Designing a minibinder for a Bacillota large polyvalent protein associated domain-containing protein

Target sequence, possibly a single domain of this protein: MGLFFGKRKPAPGQPSGDWPWTLNVSGALRPNFGTWEMIVSELRELNLEEADSFLILEQKDPRDPQNYWFIQSAINRAGPHPGWYTVEVGWGSRQGKALWDLDVQTLEEAVPFFRAAYDRKAVDLSGFEDMSDMLG

Starting binder, 80 residues: MEVEVAFNKRGALVHILDEDGNVVKYGRADRQEAEETEDAYIVYFINSKGKVVAQKTFPKDDPNLTPPKRKLIEETLKKQ

Predicted starting complex, target first:
């Protein structure tokens, strides 16, 4: 009884195979982006010079936008790893919401998480911290 | 308007939602400030230029005010 009664979170974050992607670059929405090279370029250009430098790759269920999945990043200004990428994966529905995050030092370390998402595969969260209790 | 934010020590990417659940704005905060009233905490999410990019009020009995959020808010108040 305990194993299936112990699940209190939404399922681990795999992007929907069907929901359209949108890309937000520092507040500018790019709903028609189509290339992996654009995502890598935008990750490389994240910086601390601009107050609002960030990248969000997000999908929403077109039938119910409360069903969503995202991966997002910014360069840390503060905390234990200033200058590093934070990578956050989040998802939600009417049943609950989740957020997991990880600091990685380099673009090369951040890229594989975004690649998995772009390919609509599960992102490996084994090194991530579950921040869902801090969401909201 | 609703605010989706994860409190953390490094800052926050903030999603601001309408009542239908659509994101209408995104923001980046690099720190928090807080106020305490008799019945609530008010948290301000502030970017590196000192602009408040989002604000959220937690009634003190709010189930969404989880123990880790409360601890971080109280630590923020103590530093001010």
């Amino acid at each position: 009884m305990g194993l299936f009664f112990g699940k209190r979170k939404p399922a681990p974050g795999q992007p929907s195979g069907d929901w359209p992607w949108t890309l937000n670059v520092s507040g500018a929405l790019r709903p028609n982006f189509g290339t992996w090279e654009m995502i890598v370029s935008e990750l490389r250009e994240l910086n601390l010079e601009e107050a609002d430098s960030f990248l969000i790759l997000e999908q929403k269920d077109p039938r119910d936008p409360q069903n969503y999945w995202f991966i997002q990043s910014a360069i840390n200004r503060a905390g234990p790893h200033p200058g590093w990428y934070t990578v956050e994966v989040g998802w939600g529905s009417r049943q609950g919401k989740a957020l997991w995050d990880l600091d990685v030092q380099t673009l090369e370390e951040a890229v594989p998480f975004f690649r998995a998402a772009y390919d609509r595969k599960a992102v490996d969260l084994s090194g991530f911290e579950d921040m869902s209790d801090m969401l909201g | 308007m609703e605010v989706e934010v994860a409190f953390n020590k490094r800052g926050a990417l903030v999603h601001i939602l309408d009542e239908d659940g659509n994101v209408v704005k995104y923001g980046r905060a690099d720190r928090q400030e807080a106020e305490e009233t008799e019945d609530a905490y008010i948290v301000y999410f502030i970017n590196s230029k000192g602009k408040v990019v989002a604000q959220k009020t937690f009634p003190k009995d709010d189930p969404n005010l989880t123990p880790p959020k409360r601890k971080l808010i109280e630590e923020t108040l103590k530093k001010q």

The site spans target strands bearing F54, I56, F70 and Q72, an acidic patch at D101 and D103, a loop carrying R77, and the chain's end around M134. All structures and outcomes here are computed, and none has been confirmed by experiment. Every substitution is in the binder, and each variant is built on and compared with the best design so far, the incumbent.

Problem. The first variant changes D to Y at position 30 and T to K at 66. Strand residue D30 forms a salt bridge with target R77, and loop residue T66 hydrogen-bonds to the backbone of target D133. What happens?

Solution. Predicted binding is greatly reduced, and the binder cannot be placed reliably. Either substitution could be responsible.

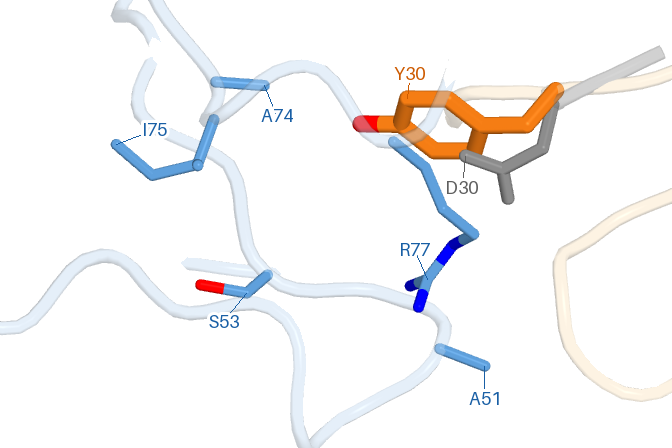
D to Y at 30, overlaid on the earlier pose, with the old side chain gray, the new orange, and target A51, S53, A74, I75 and R77 blue. These views use one predicted model apiece and draw its polar contacts as dashes; the text goes by what most predictions agree on, which may be fewer bonds.

Problem. What about D to E at 30, keeping the charge beside target R77, with N to L at 64, a loop position grazing target L135 and G136?

Solution. This ranks far worse, again without a dependable pose. Aspartate's shorter reach may matter, although position 64 could also be to blame.

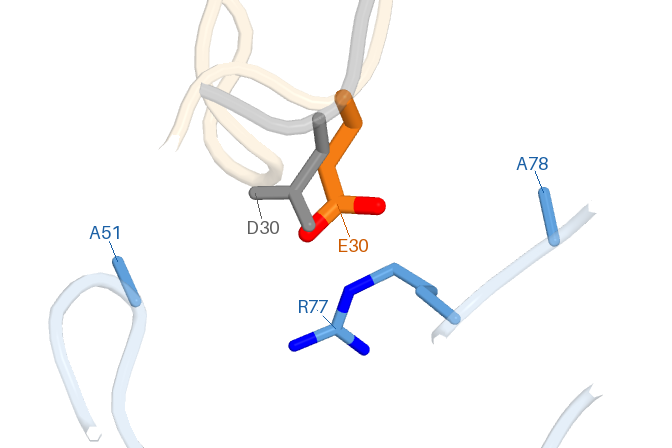
D to E at 30, with target A51, R77 and A78.

Problem. Helix residue P68 rests against target M134. How does P to R at 68 fare alongside N to Q at 64?

Solution. Predicted binding is improved, making this the incumbent. R68 still touches target M134, adds salt bridges to E129 and D133, and hydrogen-bonds to the D130 backbone. Binder Q64 only brushes target G136, so charge pairing is the likelier cause, though it is not isolated.

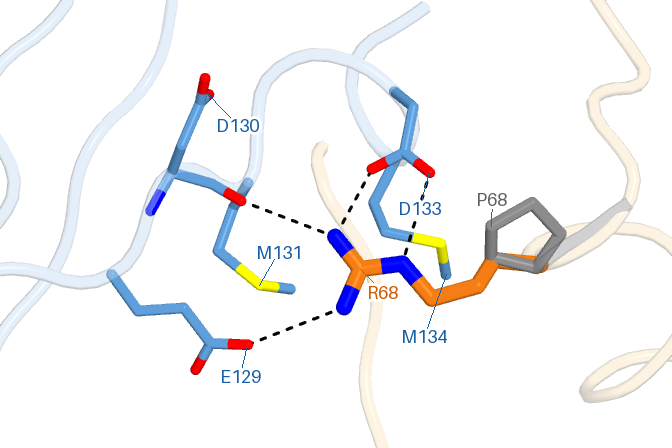
P to R at 68, with target E129, D130, D133 and M134.

Problem. Strand residue L13 lies against target F54, Q72 and A74. Does L to I at 13 matter?

Solution. It ranks better and is kept. I13 retains those neighbors and adds target I56 and S73. Branching nearer the backbone suits strands and probably fits this surface more closely.

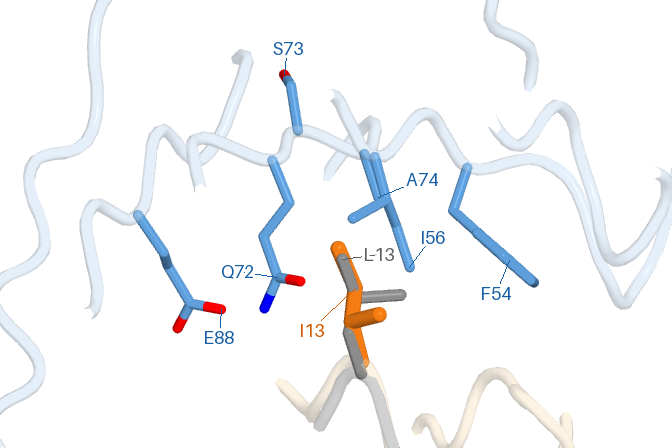
L to I at 13, with target F54, I56, Q72, S73 and A74.

Problem. Helix residue L72 contacts target M134. What follows from L to T at 72?

Solution. Predicted binding is essentially unchanged, and the incumbent stays. The smaller threonine hardly reaches the methionine, suggesting that this contact is dispensable.

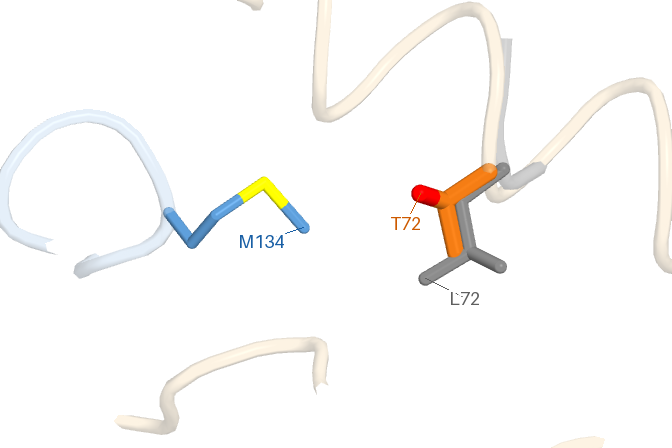
L to T at 72, with target M134.

Problem. Loop residue F7 meets target M134 through packing and a backbone hydrogen bond. Strand residue H15 touches target F70 and hydrogen-bonds to Q72. What do F to I at 7 and H to I at 15 do together?

Solution. The variant ranks worse. I7 keeps the packing without the bond, while I15 has no stable partner. Either loss could contribute.

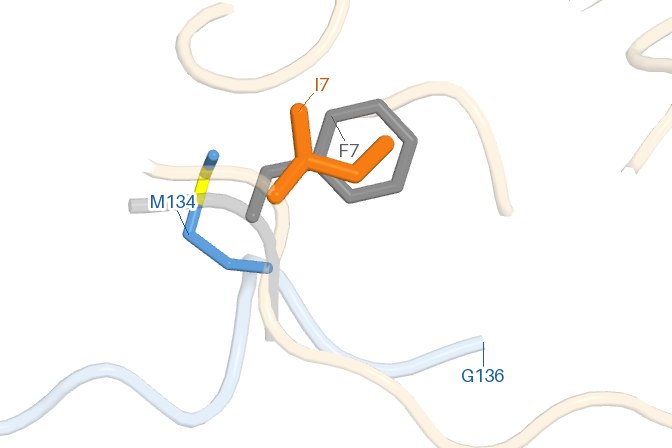
F to I at 7, with target M134 and G136.

Problem. Next come H to Q at 15, facing target F70 and Q72, and S to Y at 48, in a loop against target R77. How does the pair rank?

Solution. Predicted binding is reduced. Y48 still touches target R77, but Q15 loses the hydrogen bond and only skims target F70. Glutamine may be a poor substitute for the ring, though the tyrosine's effect cannot be separated.

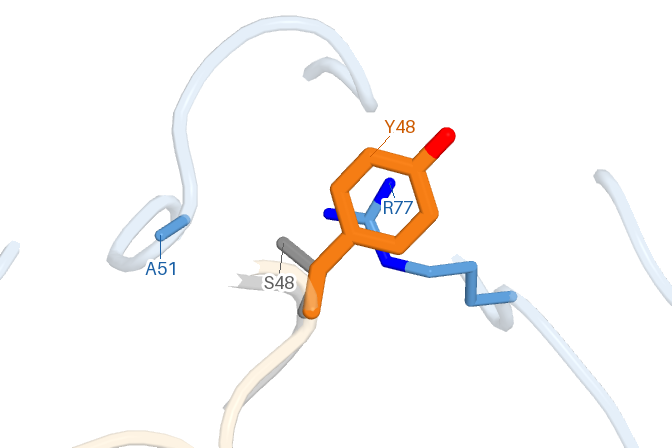
S to Y at 48, with target A51 and R77.

Problem. Strand residue F58 lies against the target's terminal G136. What does F to S at 58 do?

Solution. The ranking is about the same, so the incumbent remains. Serine gives up the contact, which apparently contributes little.

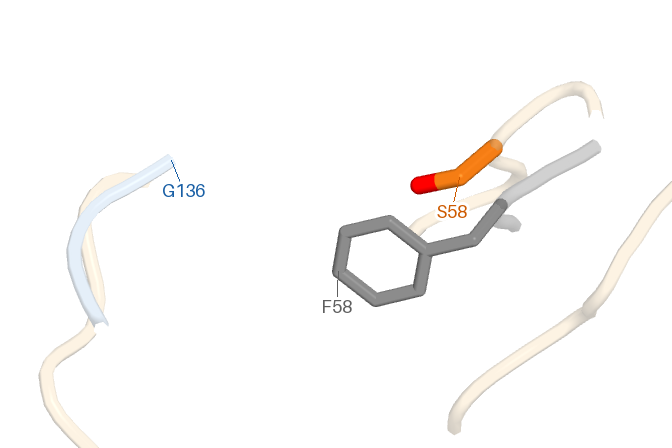
F to S at 58, with target G136.

Problem. Consider E to A at 4, D to G at 30 and R to P at 68. E4 forms a salt bridge with target K97, D30 with target R77, and R68 with target E129 and D133. What results?

Solution. Predicted binding is sharply reduced. All these bridges vanish, though P68 still touches target M134. Lost charge pairing is a plausible cause, with each position's share unknown.

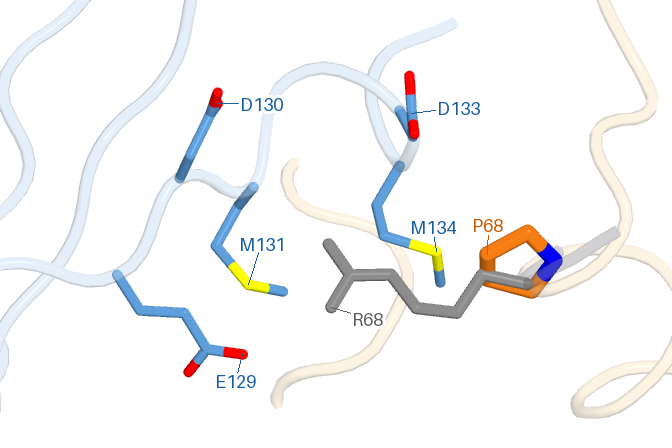
R to P at 68, with target E129, D130, D133 and M134.

Problem. Strand residue R28 lies along target D52, F54 and A74 and hydrogen-bonds to the S53 and I75 backbones, but sits near the target's similarly charged R77. How does R to A at 28 fare?

Solution. It ranks worse. Alanine keeps only target F54, so arginine's reach and bonding seem to outweigh any repulsion.

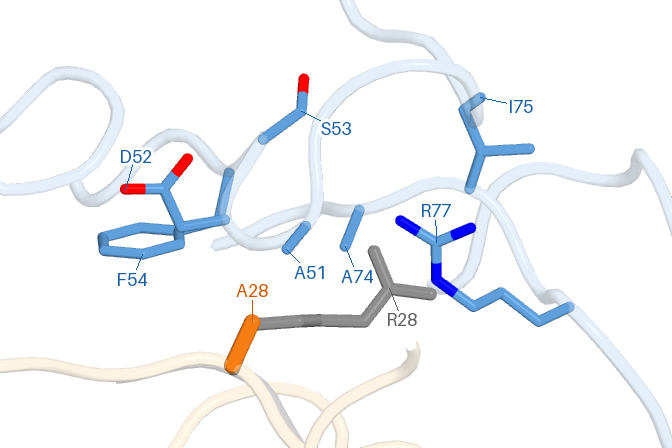
R to A at 28, with target D52, S53, F54, A74, I75 and R77.

Problem. Loop residue R10 touches target N76, hydrogen-bonds to T86 and forms salt bridges with D101 and D103. What about R to K at 10?

Solution. Predicted binding is improved, and K10 joins the incumbent. It preserves the bond and bridges with less packing, while binder N8, G21 and N22 gain contacts with target M131, K60 and P65, respectively. The slimmer cation may let the binder settle differently, as local contacts alone do not explain the gain.

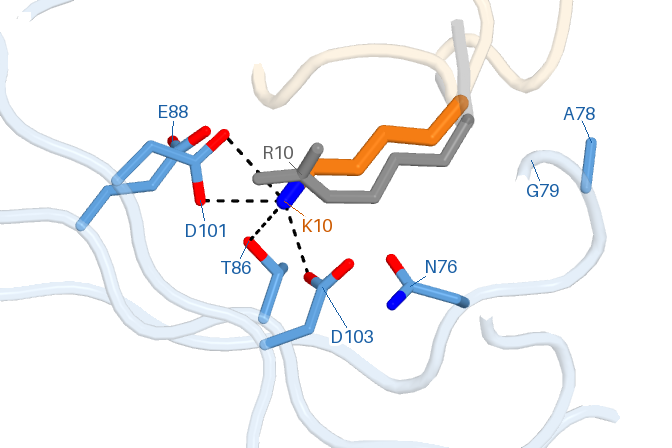
R to K at 10, with target N76, T86, D101 and D103.

Problem. What does H to I at 15 do alone, replacing the ring that meets target F70 and Q72?

Solution. The variant ranks worse. I15 makes no lasting contact, and binder I13 loses target S73 and A74. Histidine probably helps seat the whole strand.

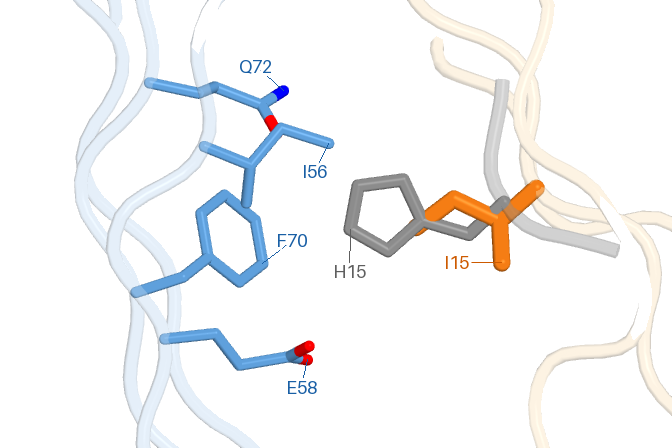
H to I at 15, with target I56, E58, F70 and Q72.

Problem. Loop residue A6 grazes target L99, M134 and L135, while R28 now touches target F54 and A74 and bonds to the I75 backbone. How do A to G at 6 and R to M at 28 fare?

Solution. Predicted binding is reduced. M28 keeps the packing and gains target D52, including a backbone hydrogen bond, but loses the bond to I75. That loss or glycine's flexibility may be the cost.

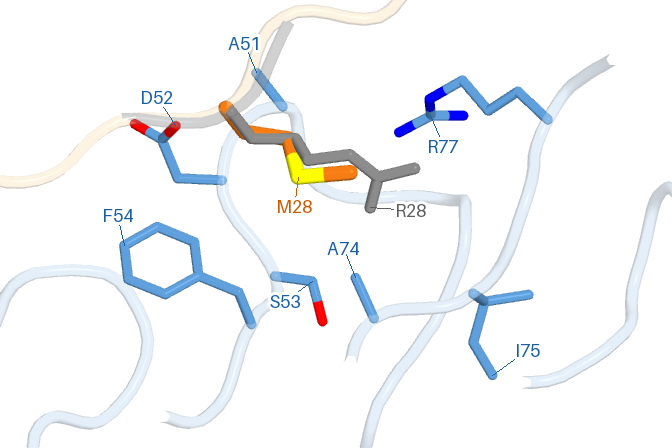
R to M at 28, with target D52, F54, A74 and I75.

Problem. Leucine branches farther from the backbone than isoleucine. What happens with H to L at 15, opposite target F70 and Q72?

Solution. It ranks far worse than the incumbent. L15 finds no steady partner, and binder I13 loses target I56, S73 and A74. Hydrophobic bulk apparently cannot replace a hydrogen-bonding ring here.

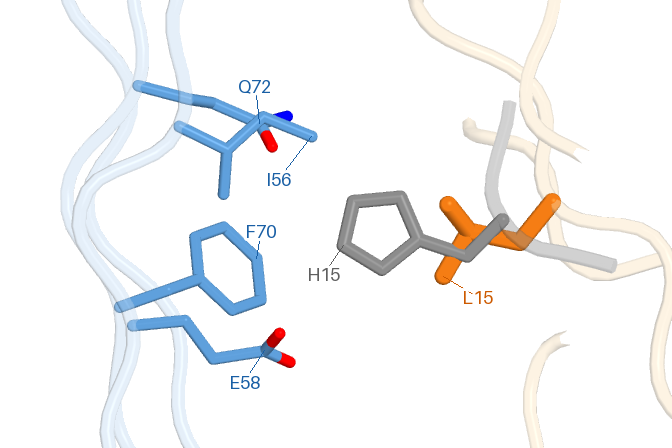
H to L at 15, with target I56, E58, F70 and Q72.

Problem. Loop residue K9 brushes target A78 and G79, and I13 covers target F54, I56 and Q72 through A74. What follows from K to L at 9 with I to V at 13?

Solution. Predicted binding is reduced. L9 makes no stable contact, and V13 misses target S73 and A74. Valine may be too small, although position 9 could contribute.

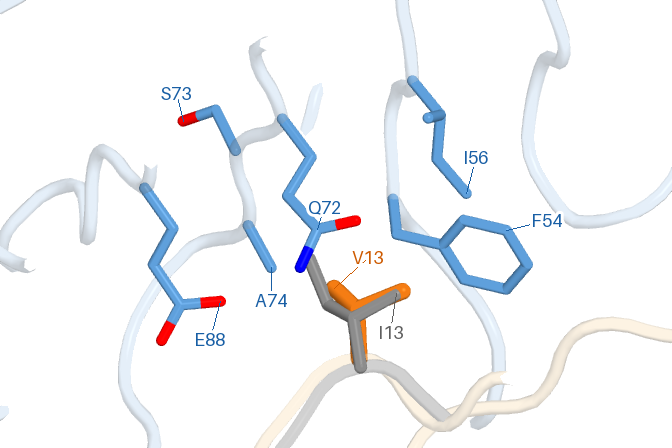
I to V at 13, with target F54, I56, Q72, S73 and A74.

Problem. Take E to L at 4, F to I at 7 and N to Q at 8. Strand residue E4 pairs with target K97, F7 contacts target M134, and loop residue N8 hydrogen-bonds to target D101 and touches M131. How does this rank?

Solution. It ranks better and becomes the incumbent. L4 trades the salt bridge for packing against target Y68 and L135. I7 keeps the backbone bond to target M134, and Q8 bonds to target E88 while still touching M131. Nonpolar burial and glutamine's longer reach may help, but no single substitution can be credited.

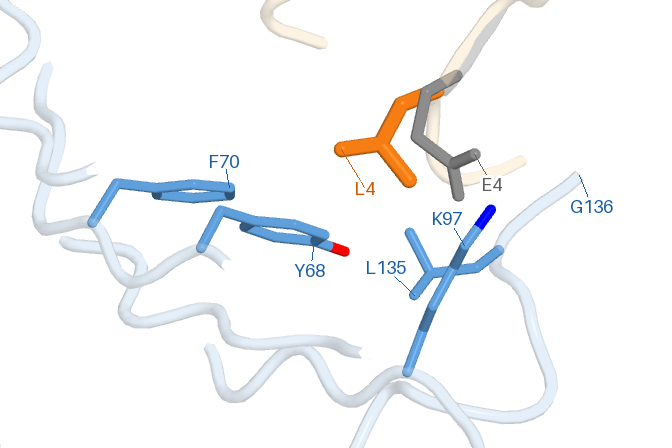
E to L at 4, with target Y68, F70, K97 and L135.

Problem. Loop residue D20 lightly touches target D64, P65 and Q66. Does D to E at 20 matter?

Solution. Predicted binding is effectively unchanged, and the incumbent stands. Glutamate makes the same glancing contacts, so its extra length seems to offer nothing.

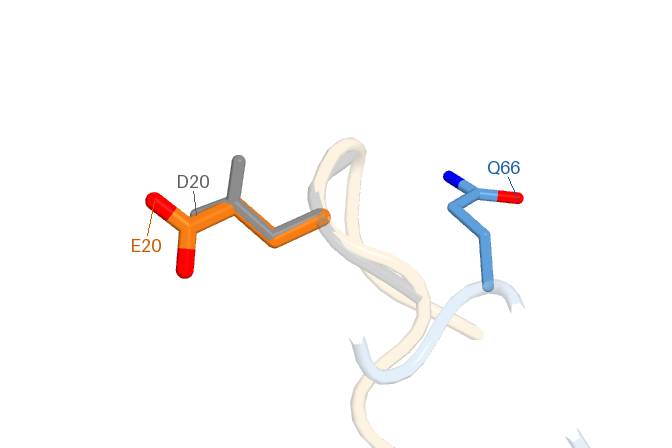
D to E at 20, with target Q66.

The best design overall carries L4, I7, Q8, K10, I13, Q64 and R68. It ranks far better than the start and has a confidently predicted interface.

Final sequence: MEVLVAIQKKGAIVHILDEDGNVVKYGRADRQEAEETEDAYIVYFINSKGKVVAQKTFPKDDPQLTPRKRKLIEETLKKQ

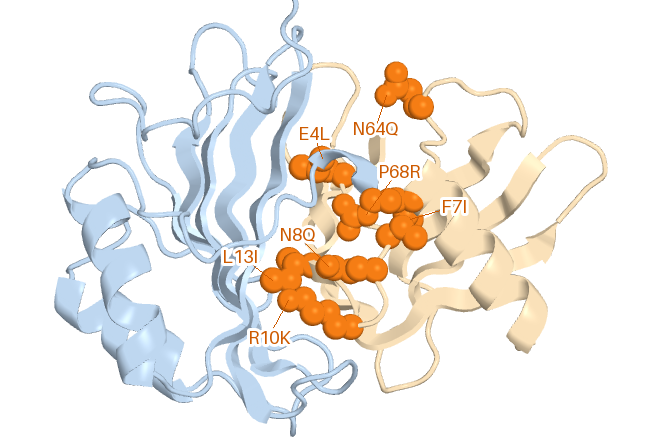
The final complex, with the target pale blue, the binder pale orange and side chains that differ from the start as orange spheres.

Against the target's strands, the predictions favor isoleucine at binder position 13, histidine at 15 for target F70 and Q72, and arginine at 28 to combine packing with hydrogen bonding to the target backbone. Around this center they favor complementary charges: lysine at 10 for target D101 and D103 and, judging from combined substitutions, aspartate at 30 for target R77 and arginine at 68 for target E129 and D133. Binder L4, I7 and Q8 are favored as a group.

Binder positions 20, 58 and 72 tolerate the substitutions tried. The predictions argue against aliphatic residues at 15 and alanine at 28 and, less certainly, against glutamine at 15, methionine at 28, valine at 13 and replacing the aspartate at 30.